Engineer: The target is a probable cI repressor from Avibacterium paragallinarum, with this sequence: MSNKAERGLPSIDFLADIIQCEALKLVGGELLPIPSQLFNRAFLPSLKSVDDYQQVFCLFDRNQTFFLVPPLGNLIDGCYLIKIGGVYAIRHLTLLPDDKVMIDFEQFFTSCRRDEIEIIGKAILKMEKM

The starting design is a 65-residue minibinder: SLEELRRAEAVLRIELEDGEVLIVYQVGDRLYARPADRPIEDAEELPGTAEEQGFLNIMRYMSEQ

The predicted pose of the binder on its target:
Amino acid sequence: MSNKAERGLPSIDFLADIIQCEALKLVGGELLPIPSQLFNRAFLPSLKSVDDYQQVFCLFDRNQTFFLVPPLGNLIDGCYLIKIGGVYAIRHLTLLPDDKVMIDFEQFFTSCRRDEIEIIGKAILKMEKM
Amino acid sequence: SLEELRRAEAVLRIELEDGEVLIVYQVGDRLYARPADRPIEDAEELPGTAEEQGFLNIMRYMSEQ
Repeated sequence: MSNKAERGLPSIDFLADIIQCEALKLVGGELLPIPSQLFNRAFLPSLKSVDDYQQVFCLFDRNQTFFLVPPLGNLIDGCYLIKIGGVYAIRHLTLLPDDKVMIDFEQFFTSCRRDEIEIIGKAILKMEKM
Repeated sequence: SLEELRRAEAVLRIELEDGEVLIVYQVGDRLYARPADRPIEDAEELPGTAEEQGFLNIMRYMSEQ
């Protein structure tokens, strides 16, 4: 039942799937801790182990909320919480040759060496207030 | 009811990791979700209340930003 959702809607088991996530708010390039958030993990992709859900954390950035995991293994294209130039940002990264990454700053793209950024977490869910 | 759902405004847009997008509506304390490319009539009720599923606190924190 729980993982047999129709395409487009996850299966949700009410109480068995609720997790508690540490939470951060991104304000002006700084991360501010805020109270932990409860959330139903049925909306999250399946992780390799149950213990990995304890590593899920939540990021609030203006009218958006992201759920993230610490990065594992090799970098792949995706949306990440990064630290670059002393500030934190949530941005889409695309791998480039020669250990470079392309960063999507919404109005423009730029590239840098991979070692010029610190990758804090990979987004696995994005929510936007309507 | 379907009639109430058609009058409801969407409260959340959720982008899943595979690129699928869900639109969420709130009717009372209940939530309904549909794929973004499907009509409102295809929305399905999520189990539990919005509070029990954690959505009320999340939405409150987003509005406070």

How does it sit?

Analyst: Every structure and binding effect here is a model prediction, not an experimental finding. The binder's first strand pairs with the target's last, with binder V11, R13 and E15 making backbone hydrogen bonds to target M130, E128 and K126. On the binder's second helix, F55 and I58 cover a hydrophobic patch that includes target F39, F43, F60 and M127. Binder Q53 hydrogen-bonds to target N40, while binder M62 and Q65 lie by the target's R62 to T65 turn.

Engineer: What does E44N+I58A do?

Analyst: It underperforms the starting design in silico. Binder I58 rests against target F39, F60, T65 and F67, whereas alanine reaches only F60, probably leaving the aromatic patch underfilled. Loop position 44 goes from no steady contact to grazing target R7 and L9, so it may contribute too.

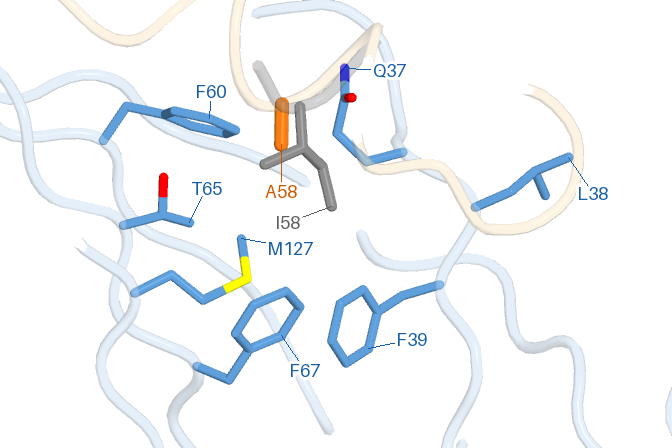
I58A near target F39, F60, T65 and F67, with the old side chain gray, the new one orange and target residues blue. Throughout, dashed lines are the polar contacts of just the one model drawn; only those that persist from model to model count as bonds in the text.

Engineer: And Q53R+F55Y?

Analyst: This variant underperforms by a wide margin in silico. Arginine in the binder's loop gives up the hydrogen bond to target N40 and leans on F43. Tyrosine at 55 keeps target M127 but loses F39 and F43. Both bring polar groups to a greasy surface, a plausible cost that cannot be divided between them.

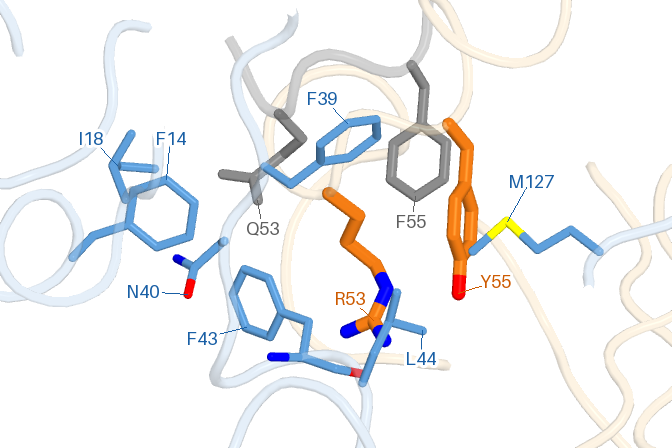
Q53R+F55Y with target F39, N40, F43 and M127.

Engineer: What about G54F+Q65W?

Analyst: In silico, the pair underperforms. The pose shifts, and binder F55 loses target F39. Phenylalanine at 54 finds no steady partner, and replacing glycine may strain the loop before the helix. At the binder's tip, tryptophan trades glutamine's hydrogen bond to the target R62 backbone for contact with K25.

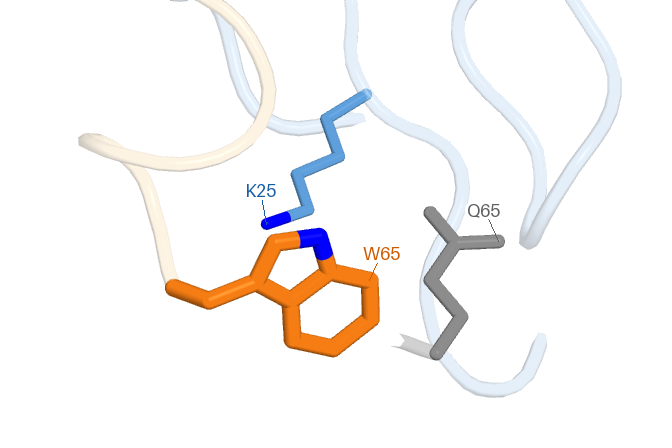
Q65W beside target K25, with the old binder laid onto the new pose.

Engineer: How does L12H+Q65N fare?

Analyst: It underperforms badly in silico. Strand position 12 only brushes target M127 to M130 with either side chain, and the shorter asparagine at 65 loses R62. The pose moves, taking binder F55 off target F39, F43 and M127. Losing that hydrophobic cover could explain the drop, though which change triggers it is unclear.

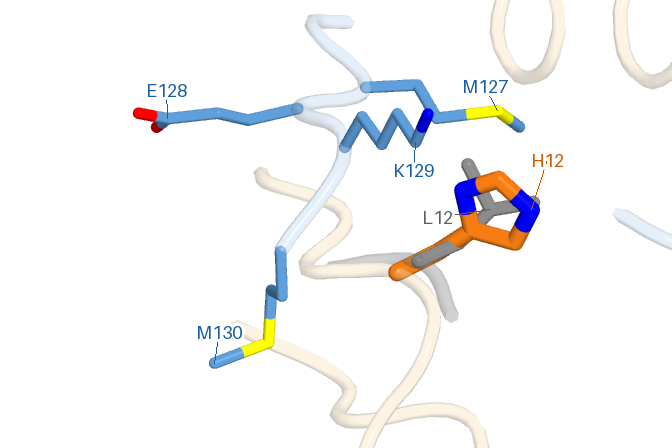
L12H alongside target M127, E128, K129 and M130.

Engineer: What happens with E9P+Q53L?

Analyst: This one outperforms the starting design in silico and becomes the best design so far, carrying both changes forward. Leucine at 53 lies against target F14 and N40, and a backbone hydrogen bond to N40 replaces glutamine's bond. A nonpolar side chain plausibly suits that aromatic neighbor. Position 9 has no steady target contact either way, though proline could stiffen its loop.

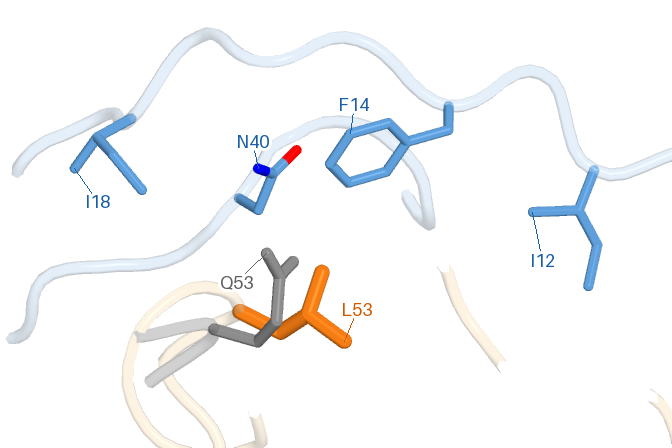
Q53L among target I12, F14, I18 and N40.

Engineer: And P9E+T49S+L53Q?

Analyst: It underperforms the best design so far in silico. Glutamine at 53 still hydrogen-bonds to target N40 but loses the backbone pairing and F14. Loop positions 9 and 49 stay off the target. This supports leucine at 53, although it again changes together with position 9.

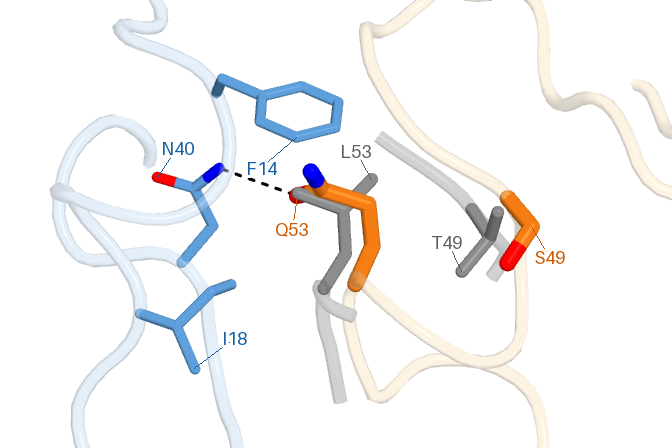
L53Q+T49S, shown with target F14, I18 and N40.

Engineer: What comes of F55Q+N57K+Q65Y?

Analyst: The variant underperforms severely in silico. It has no reliable predicted placement, so its contacts cannot be read. Beforehand, binder F55 covers target F39, F43 and M127, while binder N57 and Q65 only skim target Q37 and K25. Swapping that ring for a polar amide is the likeliest cause.

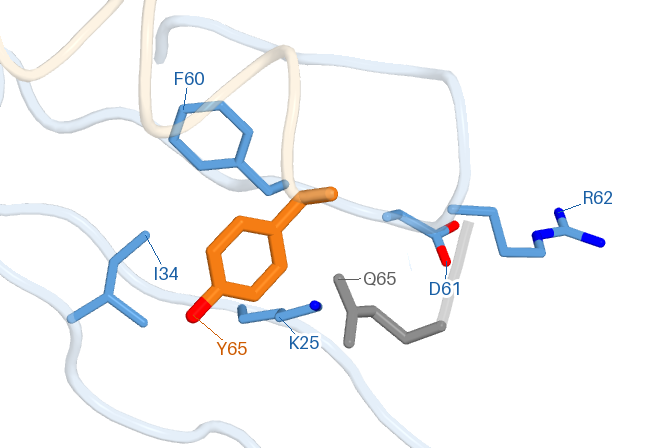
Q65Y near target K25, F60 and R62, with the variant laid onto the earlier design's pose.

Engineer: How about L16T+M62Q?

Analyst: Together they outperform in silico, and both enter the best design so far. On the binder's first strand, position 16 moves from target P10 to P45 and L125; threonine's branched side chain generally suits strands. Glutamine at 62 gives up methionine's contact with target F60 but hydrogen-bonds to T65 and the backbone of N63, M127 and K129. Binder L12 also settles onto target F43 and M127. Either change could be responsible.

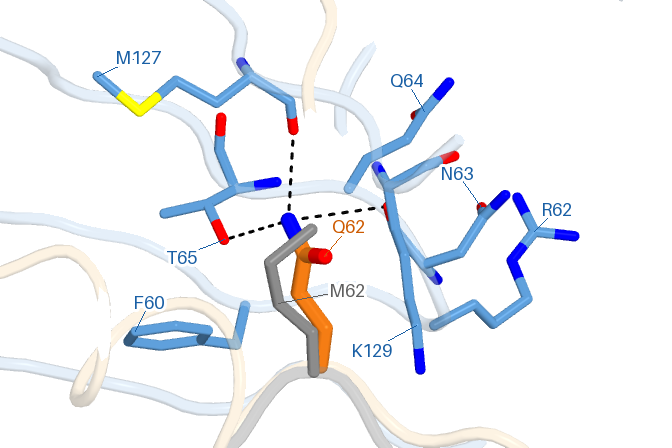
M62Q with target F60, N63, T65, M127 and K129.

Engineer: What does A33R+L56Y+Q62M do?

Analyst: It outperforms in silico, and this combination is now the best design so far. On the binder's third strand, A33 has no steady contact, but arginine reaches the backbone of target A42 and F43 and lies against P45. Its positive tip can satisfy exposed carbonyls, which may explain the gain. Helix position 56 stays off the target. Methionine at 62 loses glutamine's hydrogen bonds and regains target F60, so those bonds appear dispensable.

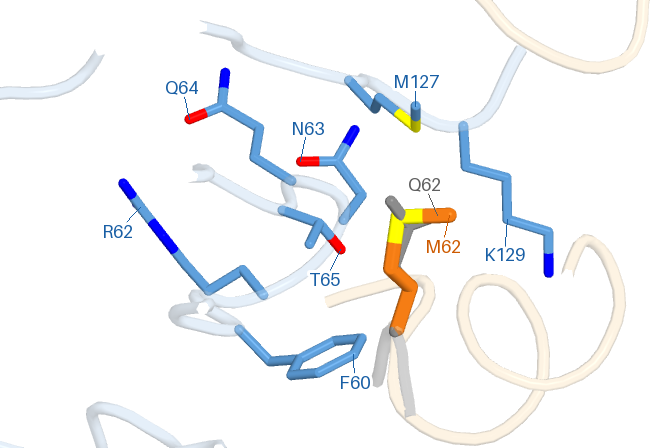
Q62M beside target F60, N63, Q64, T65 and K129.

Engineer: And I14L+E64K?

Analyst: The variant is about level with the best design so far in silico, so neither change is kept. Leucine on the first strand retains target L125 and M127 and adds P45, while lysine near the binder's end just grazes target K129. Binder R33 loses target P45 and its bond to F43, so gains and losses may cancel.

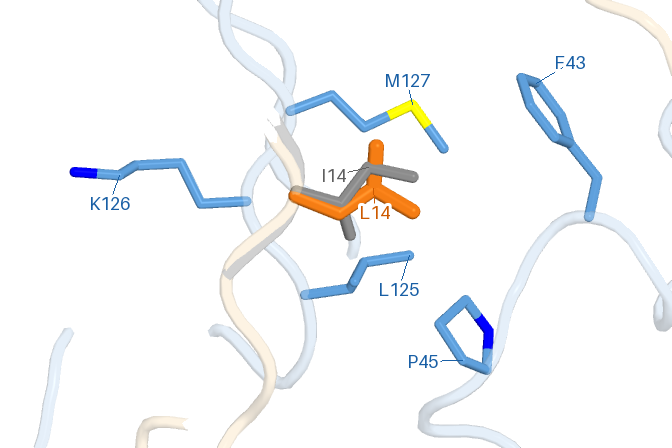
I14L near target P45, L125 and M127.

Engineer: What about R33A+L53F?

Analyst: In silico it underperforms by a large margin. Alanine at 33 loses all of arginine's target contacts. Phenylalanine at 53 leaves target N40 and A42, backbone bond included, for F39, F43 and M127. Binder L12 and L31 both come off target F43. The larger ring may be displacing its neighbors just as arginine's support disappears.

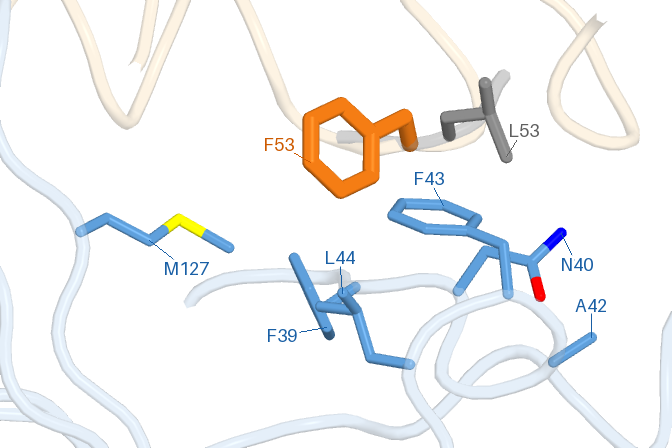
L53F with target F39, N40, A42, F43 and M127.

Engineer: And E52D+L53F?

Analyst: That underperforms in silico. Loop position 52 touches target F14 with either acid. F53 stays against target N40, A42 and F43 but lacks leucine's backbone bond, and binder F55 loses target F43. Phenylalanine therefore seems a poorer fit than leucine. The milder drop with R33 present suggests that the arginine helps, though E52D clouds the comparison.

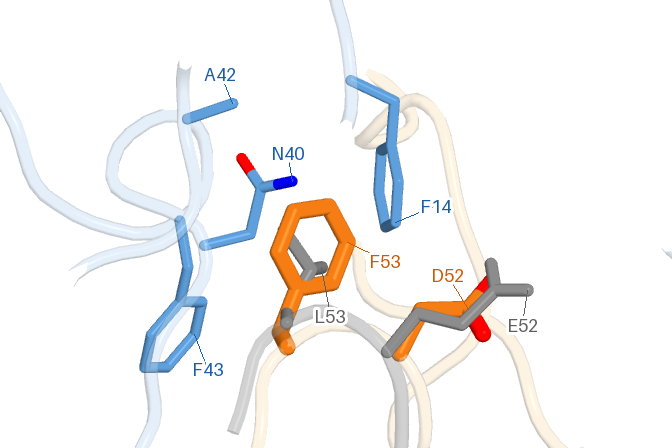
L53F+E52D beside target F14, N40, A42 and F43.

Engineer: How does V11I+G54P do?

Analyst: It underperforms heavily in silico. Strand position 11 keeps its backbone bond to target M130. Proline at 54 presses on target L38, which glycine only skims, and the flanking hydrogen bonds vanish: binder L53 to target N40, and binder N57 to target L38. The loop probably needs a backbone shape that glycine allows, which would fit the G54F variant too.

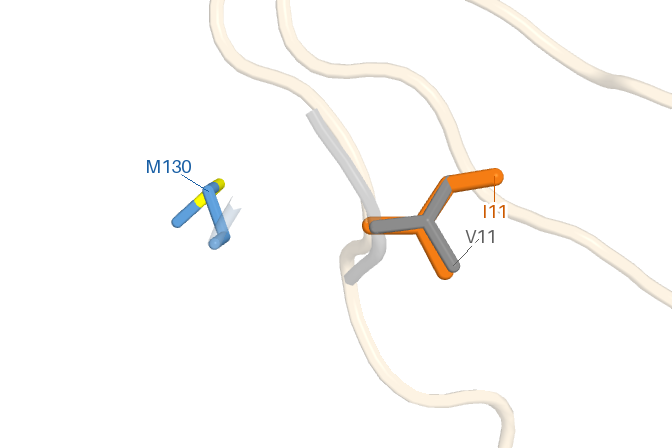
V11I next to target M130.

Engineer: What happens with I14D+S63T?

Analyst: In silico it roughly matches the best design so far and is not adopted. Aspartate at 14 keeps target M127 but loses L125. Threonine in the binder's tail forms backbone hydrogen bonds with target R62 and N63, where serine hardly reaches R62. Either those bonds offset a loss, or position 14 tolerates even a charge.

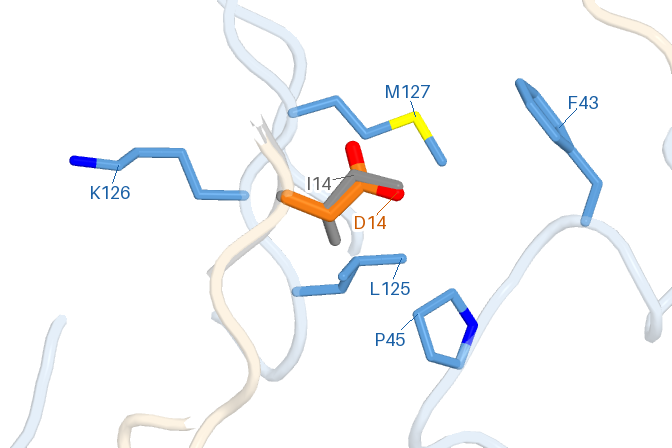
I14D near target F43, L125 and M127.

Engineer: And I14Q+I58L+S63D?

Analyst: It comes out about even in silico, so nothing carries forward. Glutamine at 14 loses target L125 but touches P45 and hydrogen-bonds to the F43 backbone. Leucine at 58 keeps target F39, F43, F60 and T65 while losing F67 and M127, apparently still filling enough of the patch. Aspartate at 63 only brushes target K129.

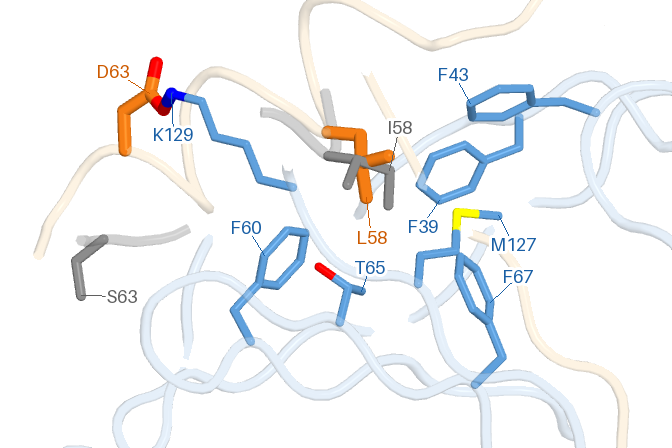
I58L+S63D with target F39, F43, F60, F67 and K129.

Engineer: What about L12H+I23V?

Analyst: This pair underperforms in silico. Histidine at 12 leaves target F43 and M127 for K129, and the smaller valine on the binder's second strand scarcely reaches target M130, which isoleucine covers. Both thin the hydrophobic contact. L12H also belongs to an earlier losing variant, which casts suspicion on it without isolating it.

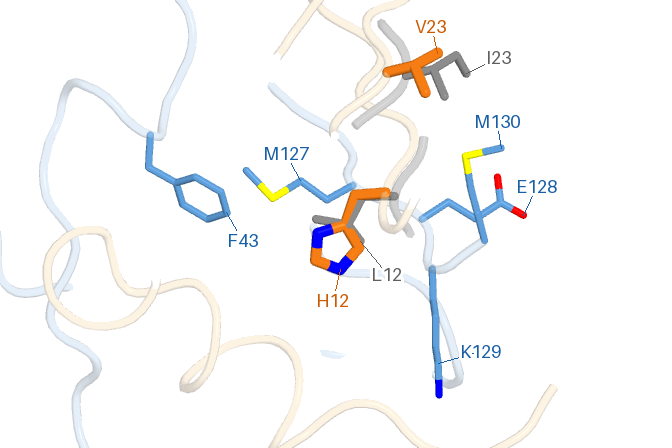
L12H+I23V alongside target F43, M127, K129 and M130.

Engineer: And E15R+E52T+I58L?

Analyst: It performs about the same in silico and is not kept. Arginine at 15 preserves the backbone bond to target K126 but puts like charges together, possibly offset by a new salt bridge from binder R13 to target E128. Threonine at 52 still touches target F14, and leucine at 58 again holds most of the aromatic patch.

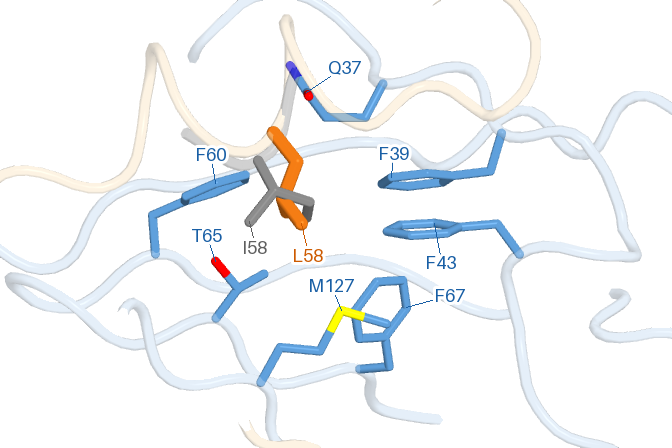
I58L among target F39, F43, F60, T65 and F67.

Engineer: Which design is best overall?

Analyst: The one carrying E9P+L16T+A33R+Q53L+L56Y, which far outperforms the start in silico and has a confidently predicted interface: SLEELRRAPAVLRIETEDGEVLIVYQVGDRLYRRPADRPIEDAEELPGTAEELGFYNIMRYMSEQ

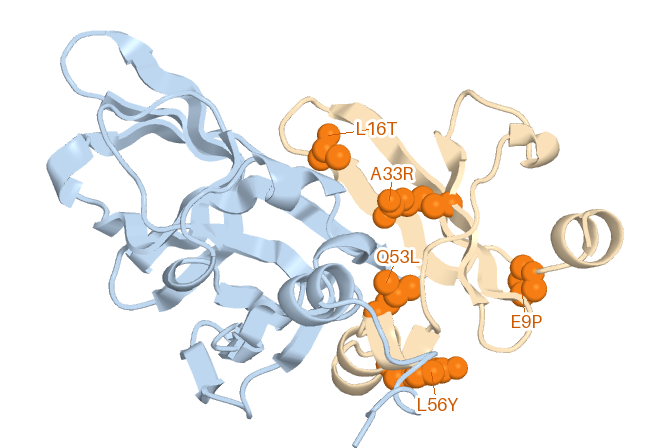
The final complex, with the target pale blue, the binder pale orange and side chains that differ from the start as orange spheres.

Engineer: So what does this target want from a binder?

Analyst: The predictions favor a paired strand beside a well-covered hydrophobic patch, although changes always come in groups, so single-position preferences are inferences. Binder positions 11, 13, 15 and 17 supply backbone bonds along the target's last strand, and binder E17 adds a salt bridge to target K122. The surface around target F39, F43, F60 and M127 favors binder L12, F55, and isoleucine or leucine at 58, with binder I23 covering target M130.

At the rim, the predictions favor leucine at 53 against target N40, glycine at 54, and arginine at 33 reaching the backbone of target A42 and F43. Threonine at 16 accompanies a gain, methionine and glutamine both serve at 62, and positions 14, 52 and 63 appear tolerant. The predictions argue against more polar residues at 12 or 55, alanine at 58, phenylalanine at 53, and bulky or rigid replacements for G54.